Mutating an antibody Fv against Hanseniaspora prefoldin subunit 1

The target was prefoldin subunit 1 from Hanseniaspora, or possibly one domain of it. Its binding site lay along helices and mixed charged and polar side chains with nonpolar ones. Nothing here was measured: every structure and outcome is a computed prediction.

Target sequence: MAVTEQDQRELSISQQQLVQLNQQKQLLKLTETELIEKNNKDYIYTGIGKAFFKQNKQDFQKQIKDNTDMIDEHLNAIHKKIDIISKK

Starting Fv: VH: EVQLVESGGGLIQPGGSLRLSCAASGFTLKDFFMSWVRQAPGKGLEWVSVIYRKRLIQYADSVKGRFTISRDNSKNTLYLQMSSLRAEDTAVYYCARKEINTFEYWGQGTMVTVSS VL: DIQMTQSPFTLSASVGDRVTITCRASQSIFNTVNWYQQKPGKAPKLLIYAVNNLQSGVPSRFSGSESGTDFTLTISSLQPEDFATYYCQQQLLTNITFGQGTKVEIK

Predicted complex (target, then binder):
């Protein structure tokens, strides 16, 4: 079966999703390294505009893990979708 | 043909518990992201919960700790166990199959009314 | 959380009118906006995914676009079957939100 115009559009959408999700995953890894692993304190500050809020370091680490796991679920699904389309 | 059929809705008092079921046909439920979305009478759509292929689960803040999403692969059925129900949980509950970021297929919904 | 602010809340129009519905995201999102149509007593139906891609079986009079954080659904020539409520929806990571809806009514 040949790759259709609709298949090409779906591949393009999927590639954009991969780029966006990988960028977000990289930001989470950098955040974990800079704000959590290199920080000696039990708390961190996170910013909203000009304001910074103190939050529990372990809670923030859990947020990073949960978001990373969710990104990995989506990346896996997108890769499978690309594989299906590419093997037509 | 993809079909989703919700059941288990009804009238319940505040603080009560209720389990919703969503029977899936035309596809294998464990191979897809599955979600619950609700709609209060006369109101808009509100996402409730999602279960991913590898059993990662996410909840809306409004239901965390009170609702549990699950699936039974042998019955090809999605569940929503609701507890500590409140008046604001009154809604039609839709089961939906999620395609990455979209809700592509929806059931017809089951009504949950939480009232004294 | 990302809020999707939909406008107008209610829109009165005649058959043949060009209808435009706008959804504004509270922060930047990346080609993740989807549009749904819902008729009374029925489940929502996916119309458009990833901003401007028509779902199979959706008439070409429906289109979508974006500019910055504004996302637009357009019906080029309203038909009798298009009187319904329309919702935008986005997902960024674990954040899944719908707009509050726009009801399109007969003028």
């Amino acid at each position: 079966m040949a790759v259709t115009e609709q298949d090409q559009r779906e591949l393009s959408i999927s590639q954009q999703q991969l780029v966006q999700l990988n960028q977000q995953k990289q930001l989470l890894k950098l955040t974990e390294t800079e704000l959590i692993e290199k920080n000696n304190k039990d708390y961190i500050y996170t910013g909203i505009g000009k304001a910074f809020f103190k939050q529990n370091k372990q809670d923030f680490q859990k947020q990073i893990k949960d978001n990373t796991d969710m990104i990995d679920e989506h990346l896996n699904a997108i890769h499978k979708k690309i594989d299906i389309i590419s093997k037509k | 043909e993809v079909q989703l059929v919700e059941s288990g809705g009804g009238l319940i008092q505040p603080g009560g518990s209720l389990r919703l079921s969503c029977a899936a046909s035309g596809f294998t439920l464990k191979d897809f992201f599955m979600s619950w979305v609700r709609q209060a009478p006369g109101k808009g759509l509100e996402w409730v919960s999602v279960i991913y292929r590898k059993r990662l689960i996410q909840y809306a803040d409004s239901v965390k700790g009170r609702f549990t999403i699950s699936r039974d692969n042998s019955k090809n059925t999605l569940y929503l166990q609701m507890s500590s129900l409140r008046a604001e949980d009154t809604a039609v509950y839709y089961c939906a199959r999620k395609e990455i970021n979209t809700f592509e297929y929806w059931g017809q919904g089951t009504m949950v009314t939480v009232s004294s | 959380d990302i809020q999707m602010t939909q406008s107008p809340f209610t829109l009165s129009a005649s058959v043949g009118d060009r209808v435009t519905i706008t959804c504004r995201a509270s922060q930047s999102i990346f080609n993740t906006v989807n549009w749904y149509q819902q008729k009374p007593g029925k489940a929502p139906k996916l119309l458009i995914y990833a901003v401007n891609n028509l779902q199979s079986g959706v008439p070409s009079r429906f289109s979508g676009s974006e500019s910055g954080t504004d996302f637009t659904l357009t019906i080029s020539s309203l038909q009798p079957e298009d009187f319904a409520t329309y919702y935008c929806q986005q997902q960024l990571l674990t954040n899944i939100t719908f707009g509050q809806g726009t009801k399109v009514e007969i003028k």

The prefixes H: and L: mark the binder's heavy and light chains, and residues without a prefix belong to the target. Numbering runs sequentially along each chain, not by an antibody scheme. At the start, the heavy-chain loops covered the stretch from Asp69 to Lys81, while the light chain met Glu10 to Gln24 and also reached Met70 and Ile71. Each design was built on, and compared with, the best so far, called the incumbent.

The first design put threonine in place of H:Arg53 and glycine in place of L:Phe30. The arginine had packed on Ala77, near the like charge of Lys80, and the phenylalanine had lain against Gln20 with a backbone hydrogen bond. The pair was predicted to be severely damaging. The complex could not be modelled reliably, so contacts offered no explanation.

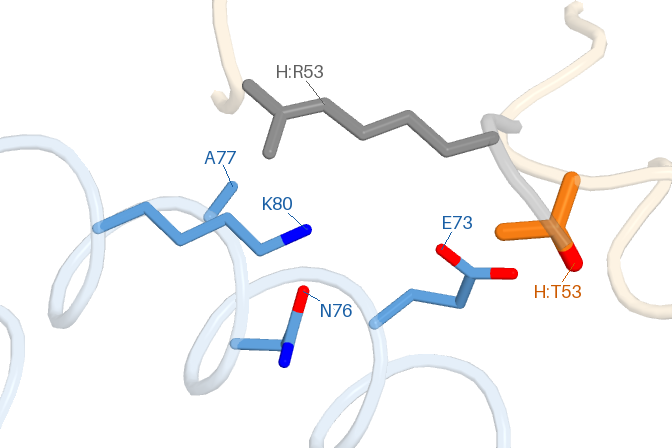
Threonine in place of H:Arg53, overlaid on the earlier pose near Glu73, Asn76, Ala77 and Lys80, with the old side chain gray, the new one orange and target residues blue. Here and below, any dashes link polar atoms that lie close in one sampled model; the description keeps to bonds found in a majority of the models.

Next came aspartate in place of H:Glu99, the CDR-H3 residue that formed a salt bridge with Lys81. This was expected to be a stronger binder and became the incumbent. The bridge survived, although L:Phe30 lost its hydrogen bond to Gln20. Aspartate is one carbon shorter and may hold the same charge pair with less flexibility to give up.

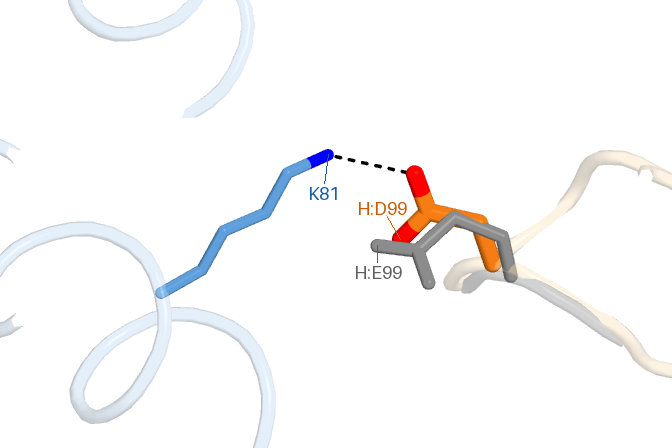
Aspartate in place of H:Glu99, with Lys81.

In CDR-H2, phenylalanine in place of H:Tyr52 accompanied leucine in place of H:Arg53. The tyrosine had packed on Met70, Glu73 and His74, and the arginine now had a hydrogen bond to Asn76. The design was inferior by the score. Phenylalanine kept the ring contacts, while leucine touched Ala77 and bonded to Glu73 through the backbone but lost Asn76. Either missing polar group could have mattered.

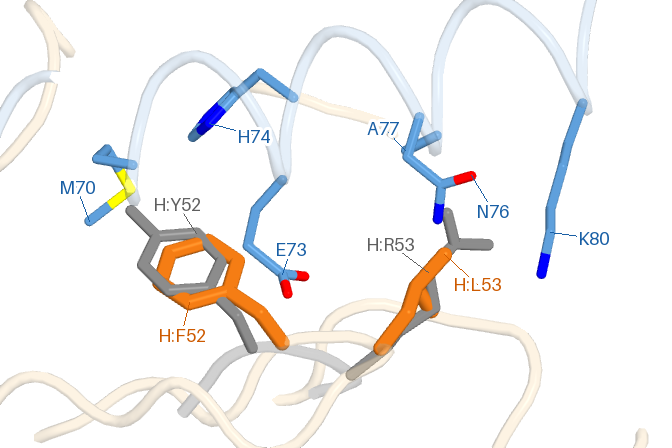
Phenylalanine in place of H:Tyr52 and leucine in place of H:Arg53, with Met70, Glu73, His74, Asn76, Ala77 and Lys80.

Lysine in place of H:Arg53 was then paired with proline in place of L:Asn31, which only grazed Gln16 and Gln20. Together they were expected to hurt. Lysine gained a backbone bond to Glu73 but gave up Asn76 and Ala77 while staying near Lys80. Proline made no lasting contact and might have strained CDR-L1.

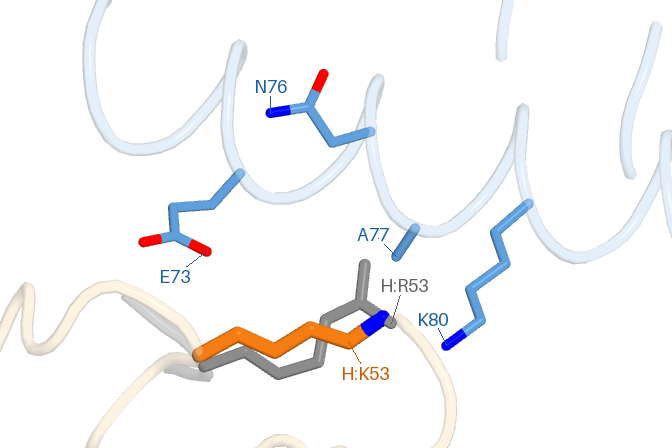
Lysine in place of H:Arg53, with Glu73, Asn76, Ala77 and Lys80.

Asparagine in place of L:Phe30 removed the ring that rested on Gln20. It was predicted to be tolerated, and the incumbent stayed. Asparagine hardly reached Gln20, which suggests that this packing contributed little.

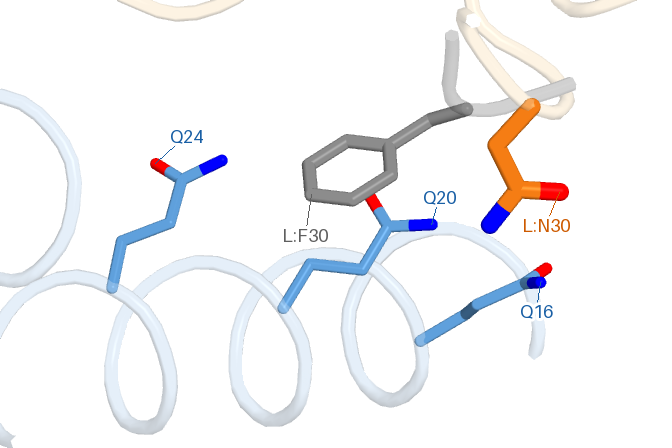
Asparagine in place of L:Phe30, with Gln16, Gln20 and Gln24.

Another design used glutamine in place of H:Lys54 and leucine in place of L:Thr94. The lysine had packed on Glu73 with a backbone hydrogen bond, and the threonine had touched Met70. A weaker binder was expected. Glutamine kept the Glu73 contacts, and leucine added Asn67 to Met70. Losing a positive charge beside Glu73 is a plausible cause, though neither mutation was tried alone.

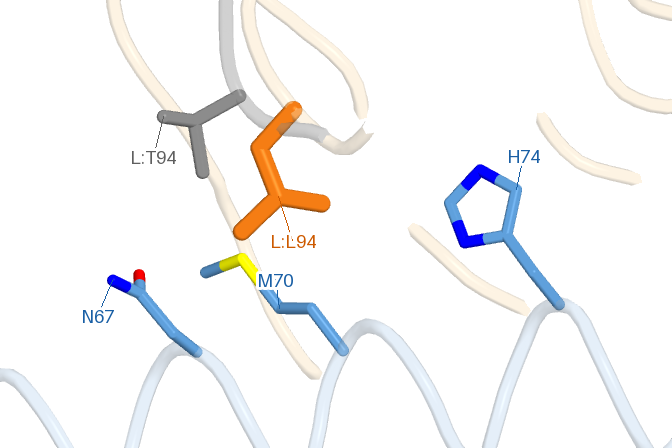
Leucine in place of L:Thr94, with Asn67, Met70 and His74.

Asparagine in place of H:Arg55, which just brushed Glu73, came with serine in place of L:Leu93, which packed on Gln24, Met70 and Ile71. By the score, the design was level with the incumbent, which was retained. The asparagine had no stable contact, but serine hydrogen-bonded to Gln24 and L:Gln91 to His74. These polar contacts may have offset the lost packing.

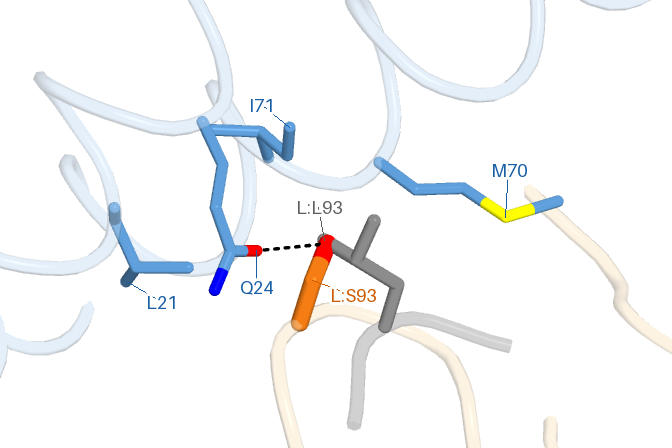
Serine in place of L:Leu93, with Leu21, Gln24, Met70 and Ile71.

Arginine in place of H:Lys54, beside Glu73, was combined with histidine in place of H:Gln58, which scarcely met Met70. The combination was predicted to be advantageous and became the incumbent. Arginine kept the backbone bond, added a salt bridge with Glu73 and packed on Asn76, while histidine settled against Met70. Elsewhere, H:Ile100 reached Lys81 and H:Asn101 hydrogen-bonded to His74. Arginine's broad charged group suits a carboxylate, and a ring suits methionine, so both may have contributed.

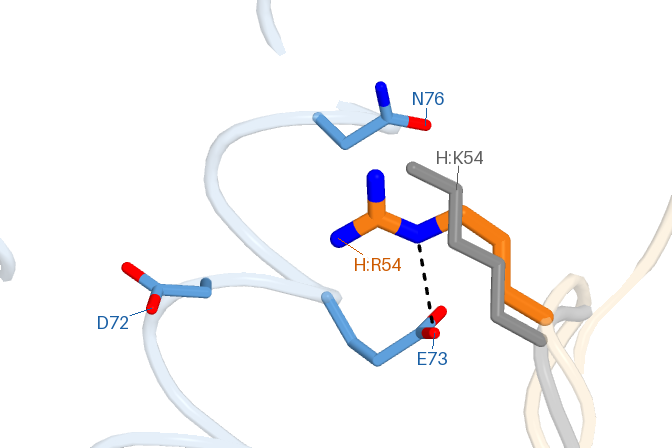
Arginine in place of H:Lys54, with Asp72, Glu73 and Asn76.

Leucine in place of L:Gln91 altered a CDR-L3 residue that only skimmed Met70 and His74. This single mutation was expected to hurt greatly. Leucine found no lasting partner. Although H:Lys98 gained a bond to His74, H:Asn101 lost its own, and the H:Asp99 bridge to Lys81 broke. The glutamine probably helped to position neighbouring loops, a role its sparse target contacts would not reveal.

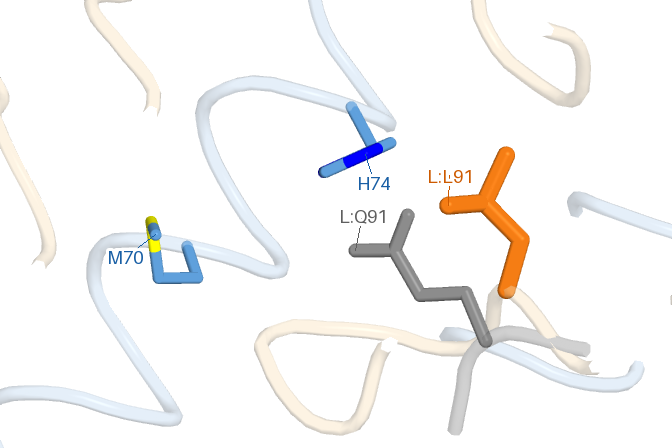
Leucine in place of L:Gln91, with Met70 and His74.

Tyrosine in place of L:Gln91 followed, along with phenylalanine in place of H:Leu56, which had packed on Asp69, Met70 and Glu73. The result was far inferior by the score. Tyrosine packed on His74, but phenylalanine lost Met70, and H:Ile100 left Lys81. One or both rings may have been too bulky for the existing fit.

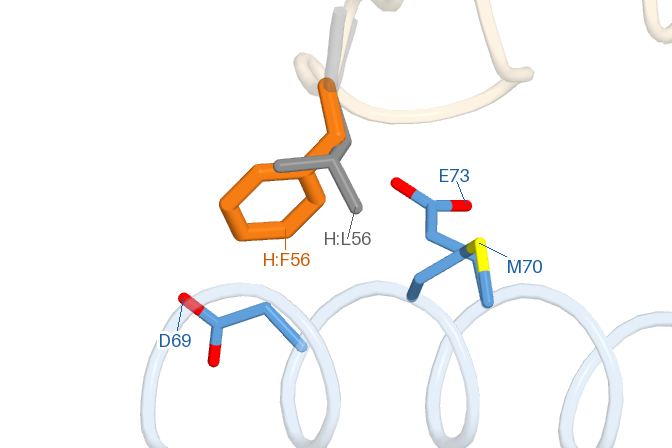
Phenylalanine in place of H:Leu56, with Asp69, Met70 and Glu73.

In CDR-H3, valine in place of H:Ile100 went with threonine in place of H:Asn101. The isoleucine had covered Ala77, Ile78 and Lys81, and the asparagine had bonded to His74. These mutations were predicted to be damaging. Valine touched His74 and Ile78 but lost Ala77 and Lys81, and threonine only grazed Gln17 and His74. The shorter valine may have covered the nonpolar patch less well, though its effect was not isolated.

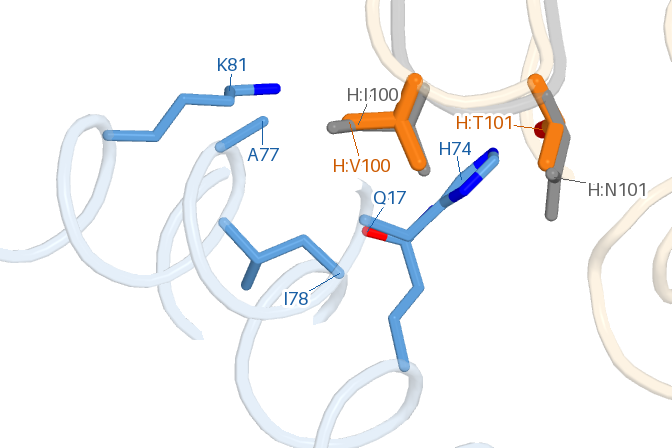
Valine in place of H:Ile100 and threonine in place of H:Asn101, with Gln17, His74, Ala77, Ile78 and Lys81.

Asparagine in place of L:Phe30 was revisited, now that the phenylalanine packed on Gln20 and Gln24 and had regained its backbone bond. No real change in binding was expected, and the incumbent stood. Asparagine kept only the packing on Gln20, so the ring again seemed dispensable.

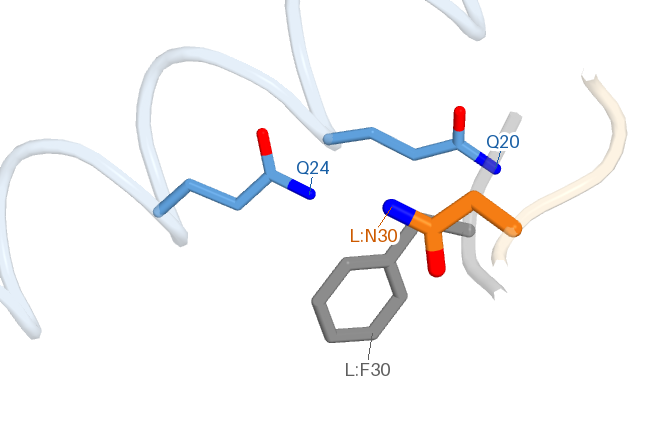
Asparagine in place of L:Phe30, with Gln20 and Gln24.

Lysine in place of H:Leu56, over Asp69, Met70 and Glu73, was joined by asparagine in place of L:Gln91, at the edge of Met70 and His74. This was expected to be a weaker binder. Lysine formed a salt bridge with Asp66 but left Met70. The asparagine made no firm contact, and H:Asn101 lost His74. The new charge pair apparently could not repay the lost packing or the shortened L:91 side chain.

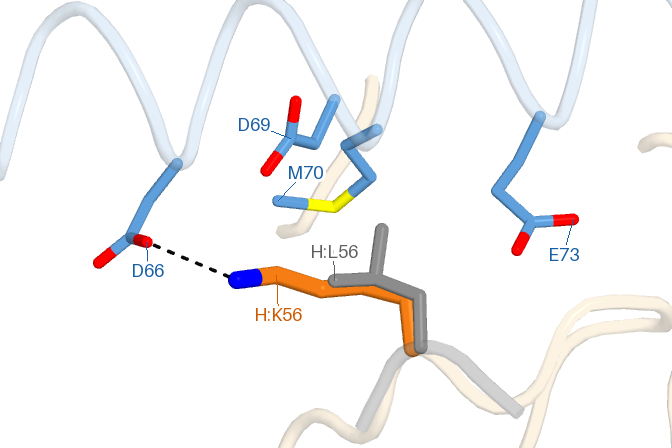
Lysine in place of H:Leu56, with Asp66, Asp69, Met70 and Glu73.

Arginine in place of L:Tyr49, a framework residue that packed on and hydrogen-bonded to Glu10, was tried with asparagine in place of L:Phe30, beside Gln20 and Gln24. The pair was predicted to be tolerated, without displacing the incumbent. Asparagine stayed on Gln20. Arginine made a salt bridge with Glu10 but also approached Lys81, so attraction and repulsion may have cancelled.

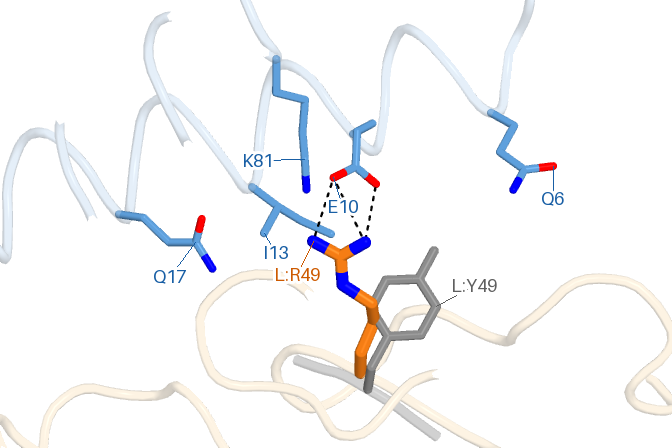
Arginine in place of L:Tyr49, with Gln6, Glu10, Ile13, Gln17 and Lys81.

Phenylalanine in place of H:Leu56, on the patch around Met70, then returned with leucine in place of L:Gln91, near His74. A much weaker binder was expected. No dependable pose emerged. The L:91 leucine had been severely damaging alone in this incumbent, so it could account for the result.

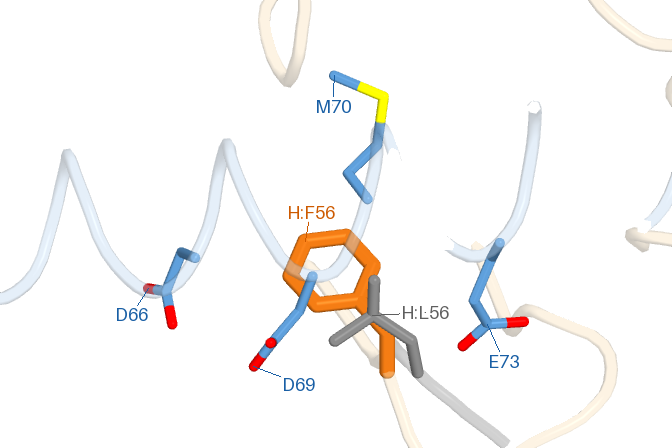
Phenylalanine in place of H:Leu56, with Asp66, Asp69, Met70 and Glu73.

Glycine in place of H:Asn101, the hydrogen-bond partner of His74, was paired with valine in place of L:Leu93, which spanned Gln24, Asn67, Met70 and Ile71. The design proved markedly inferior by the score. Glycine made no stable contact, valine lost Gln24, and H:Ile100 slipped off Lys81. Glycine's flexibility may have loosened CDR-H3, but valine could share the blame.

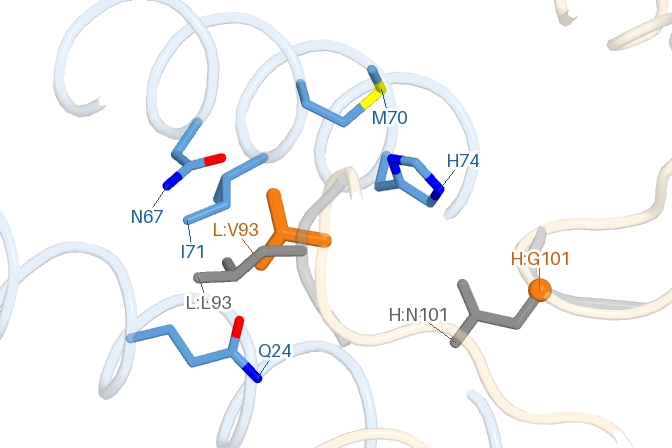
Glycine in place of H:Asn101 and valine in place of L:Leu93, with Gln24, Asn67, Met70, Ile71 and His74.

Glutamate in place of H:Arg53 reversed the charge of a residue that bonded to Asn76, packed on Ala77 and sat near Lys80. It was predicted to be neutral, so the incumbent remained. Glutamate packed on Lys80 and formed a salt bridge with it, but lost Asn76 and Ala77, apparently an even trade.

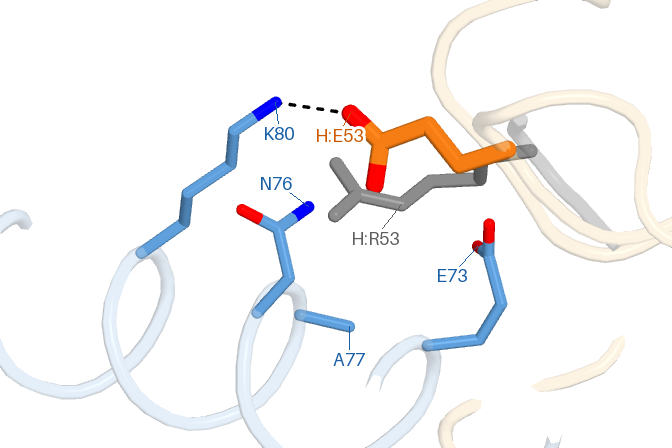
Glutamate in place of H:Arg53, with Glu73, Asn76, Ala77 and Lys80.

Threonine in place of H:Asn101, which bonded to His74, was combined with threonine in place of L:Asn95, which had no regular target contact. These mutations were expected to help, and the design became the incumbent. Neither threonine held onto the target. Instead, H:Arg53 gained a backbone bond to Glu73 and L:Ile29 packed on Gln24 and Ile71, while L:Phe30 left Gln20 and L:Leu93 left Gln24 and Met70. The benefit was probably indirect, through repositioned loops, and cannot be assigned to either mutation.

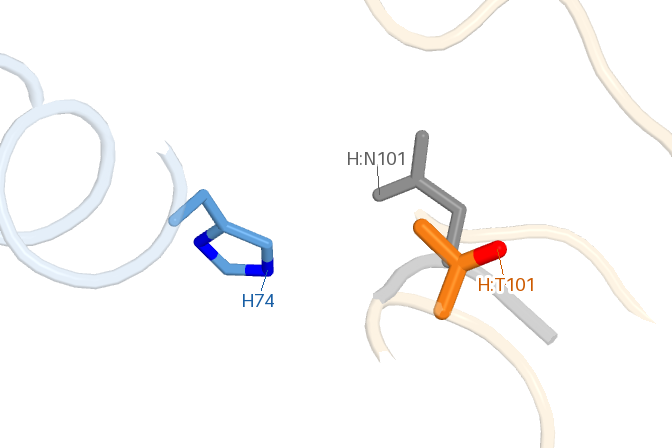
Threonine in place of H:Asn101, with His74.

That last incumbent was the best design overall and was far superior to the start by the score, with moderate confidence in its modelled interface. It carried H:Arg54, H:His58, H:Asp99, H:Thr101 and L:Thr95.

Final Fv: VH: EVQLVESGGGLIQPGGSLRLSCAASGFTLKDFFMSWVRQAPGKGLEWVSVIYRRRLIHYADSVKGRFTISRDNSKNTLYLQMSSLRAEDTAVYYCARKDITTFEYWGQGTMVTVSS VL: DIQMTQSPFTLSASVGDRVTITCRASQSIFNTVNWYQQKPGKAPKLLIYAVNNLQSGVPSRFSGSESGTDFTLTISSLQPEDFATYYCQQQLLTTITFGQGTKVEIK

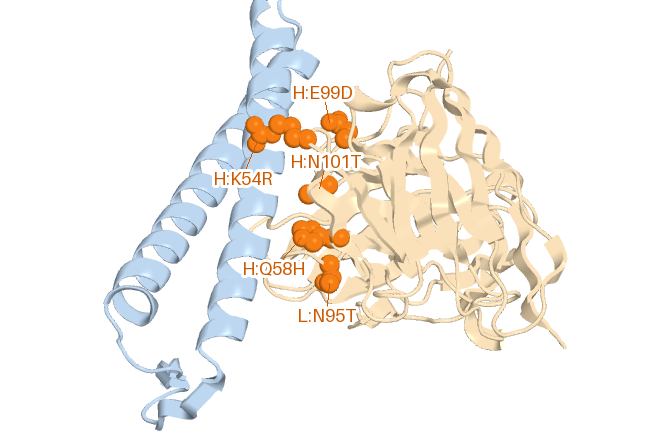
The whole final complex, with the target pale blue, the binder pale orange and side chains that differ from the start as orange spheres.

For this target, the predictions favor a heavy chain that packs along the helix from Asp69 to Lys81, supported by charge pairs. They favor aspartate at H:99 for Lys81 and, as a pair, arginine at H:54 for Glu73 and histidine at H:58 for Met70. Aromatic rings at H:33 and H:52 covered His74, while leucine at H:56 lay on Met70 and isoleucine at H:100 on Ala77 and Ile78. At H:53, arginine and glutamate served about equally. In the light chain, L:Tyr49 bonded to Glu10, L:Ala50 met Ile13, and L:Ile29 and L:Phe30 finally packed around Leu21, although that ring had been replaceable in earlier poses. The threonines at H:101 and L:95 were favored together.

The predictions argue most clearly for keeping glutamine at L:91, since every design that replaced it fared worse. With less certainty, because these mutations came in pairs, they argue against glycine in the contact loops, shortening H:Ile100, removing the charge at H:54 and replacing H:Leu56. A new salt bridge brought no predicted gain where it displaced existing packing.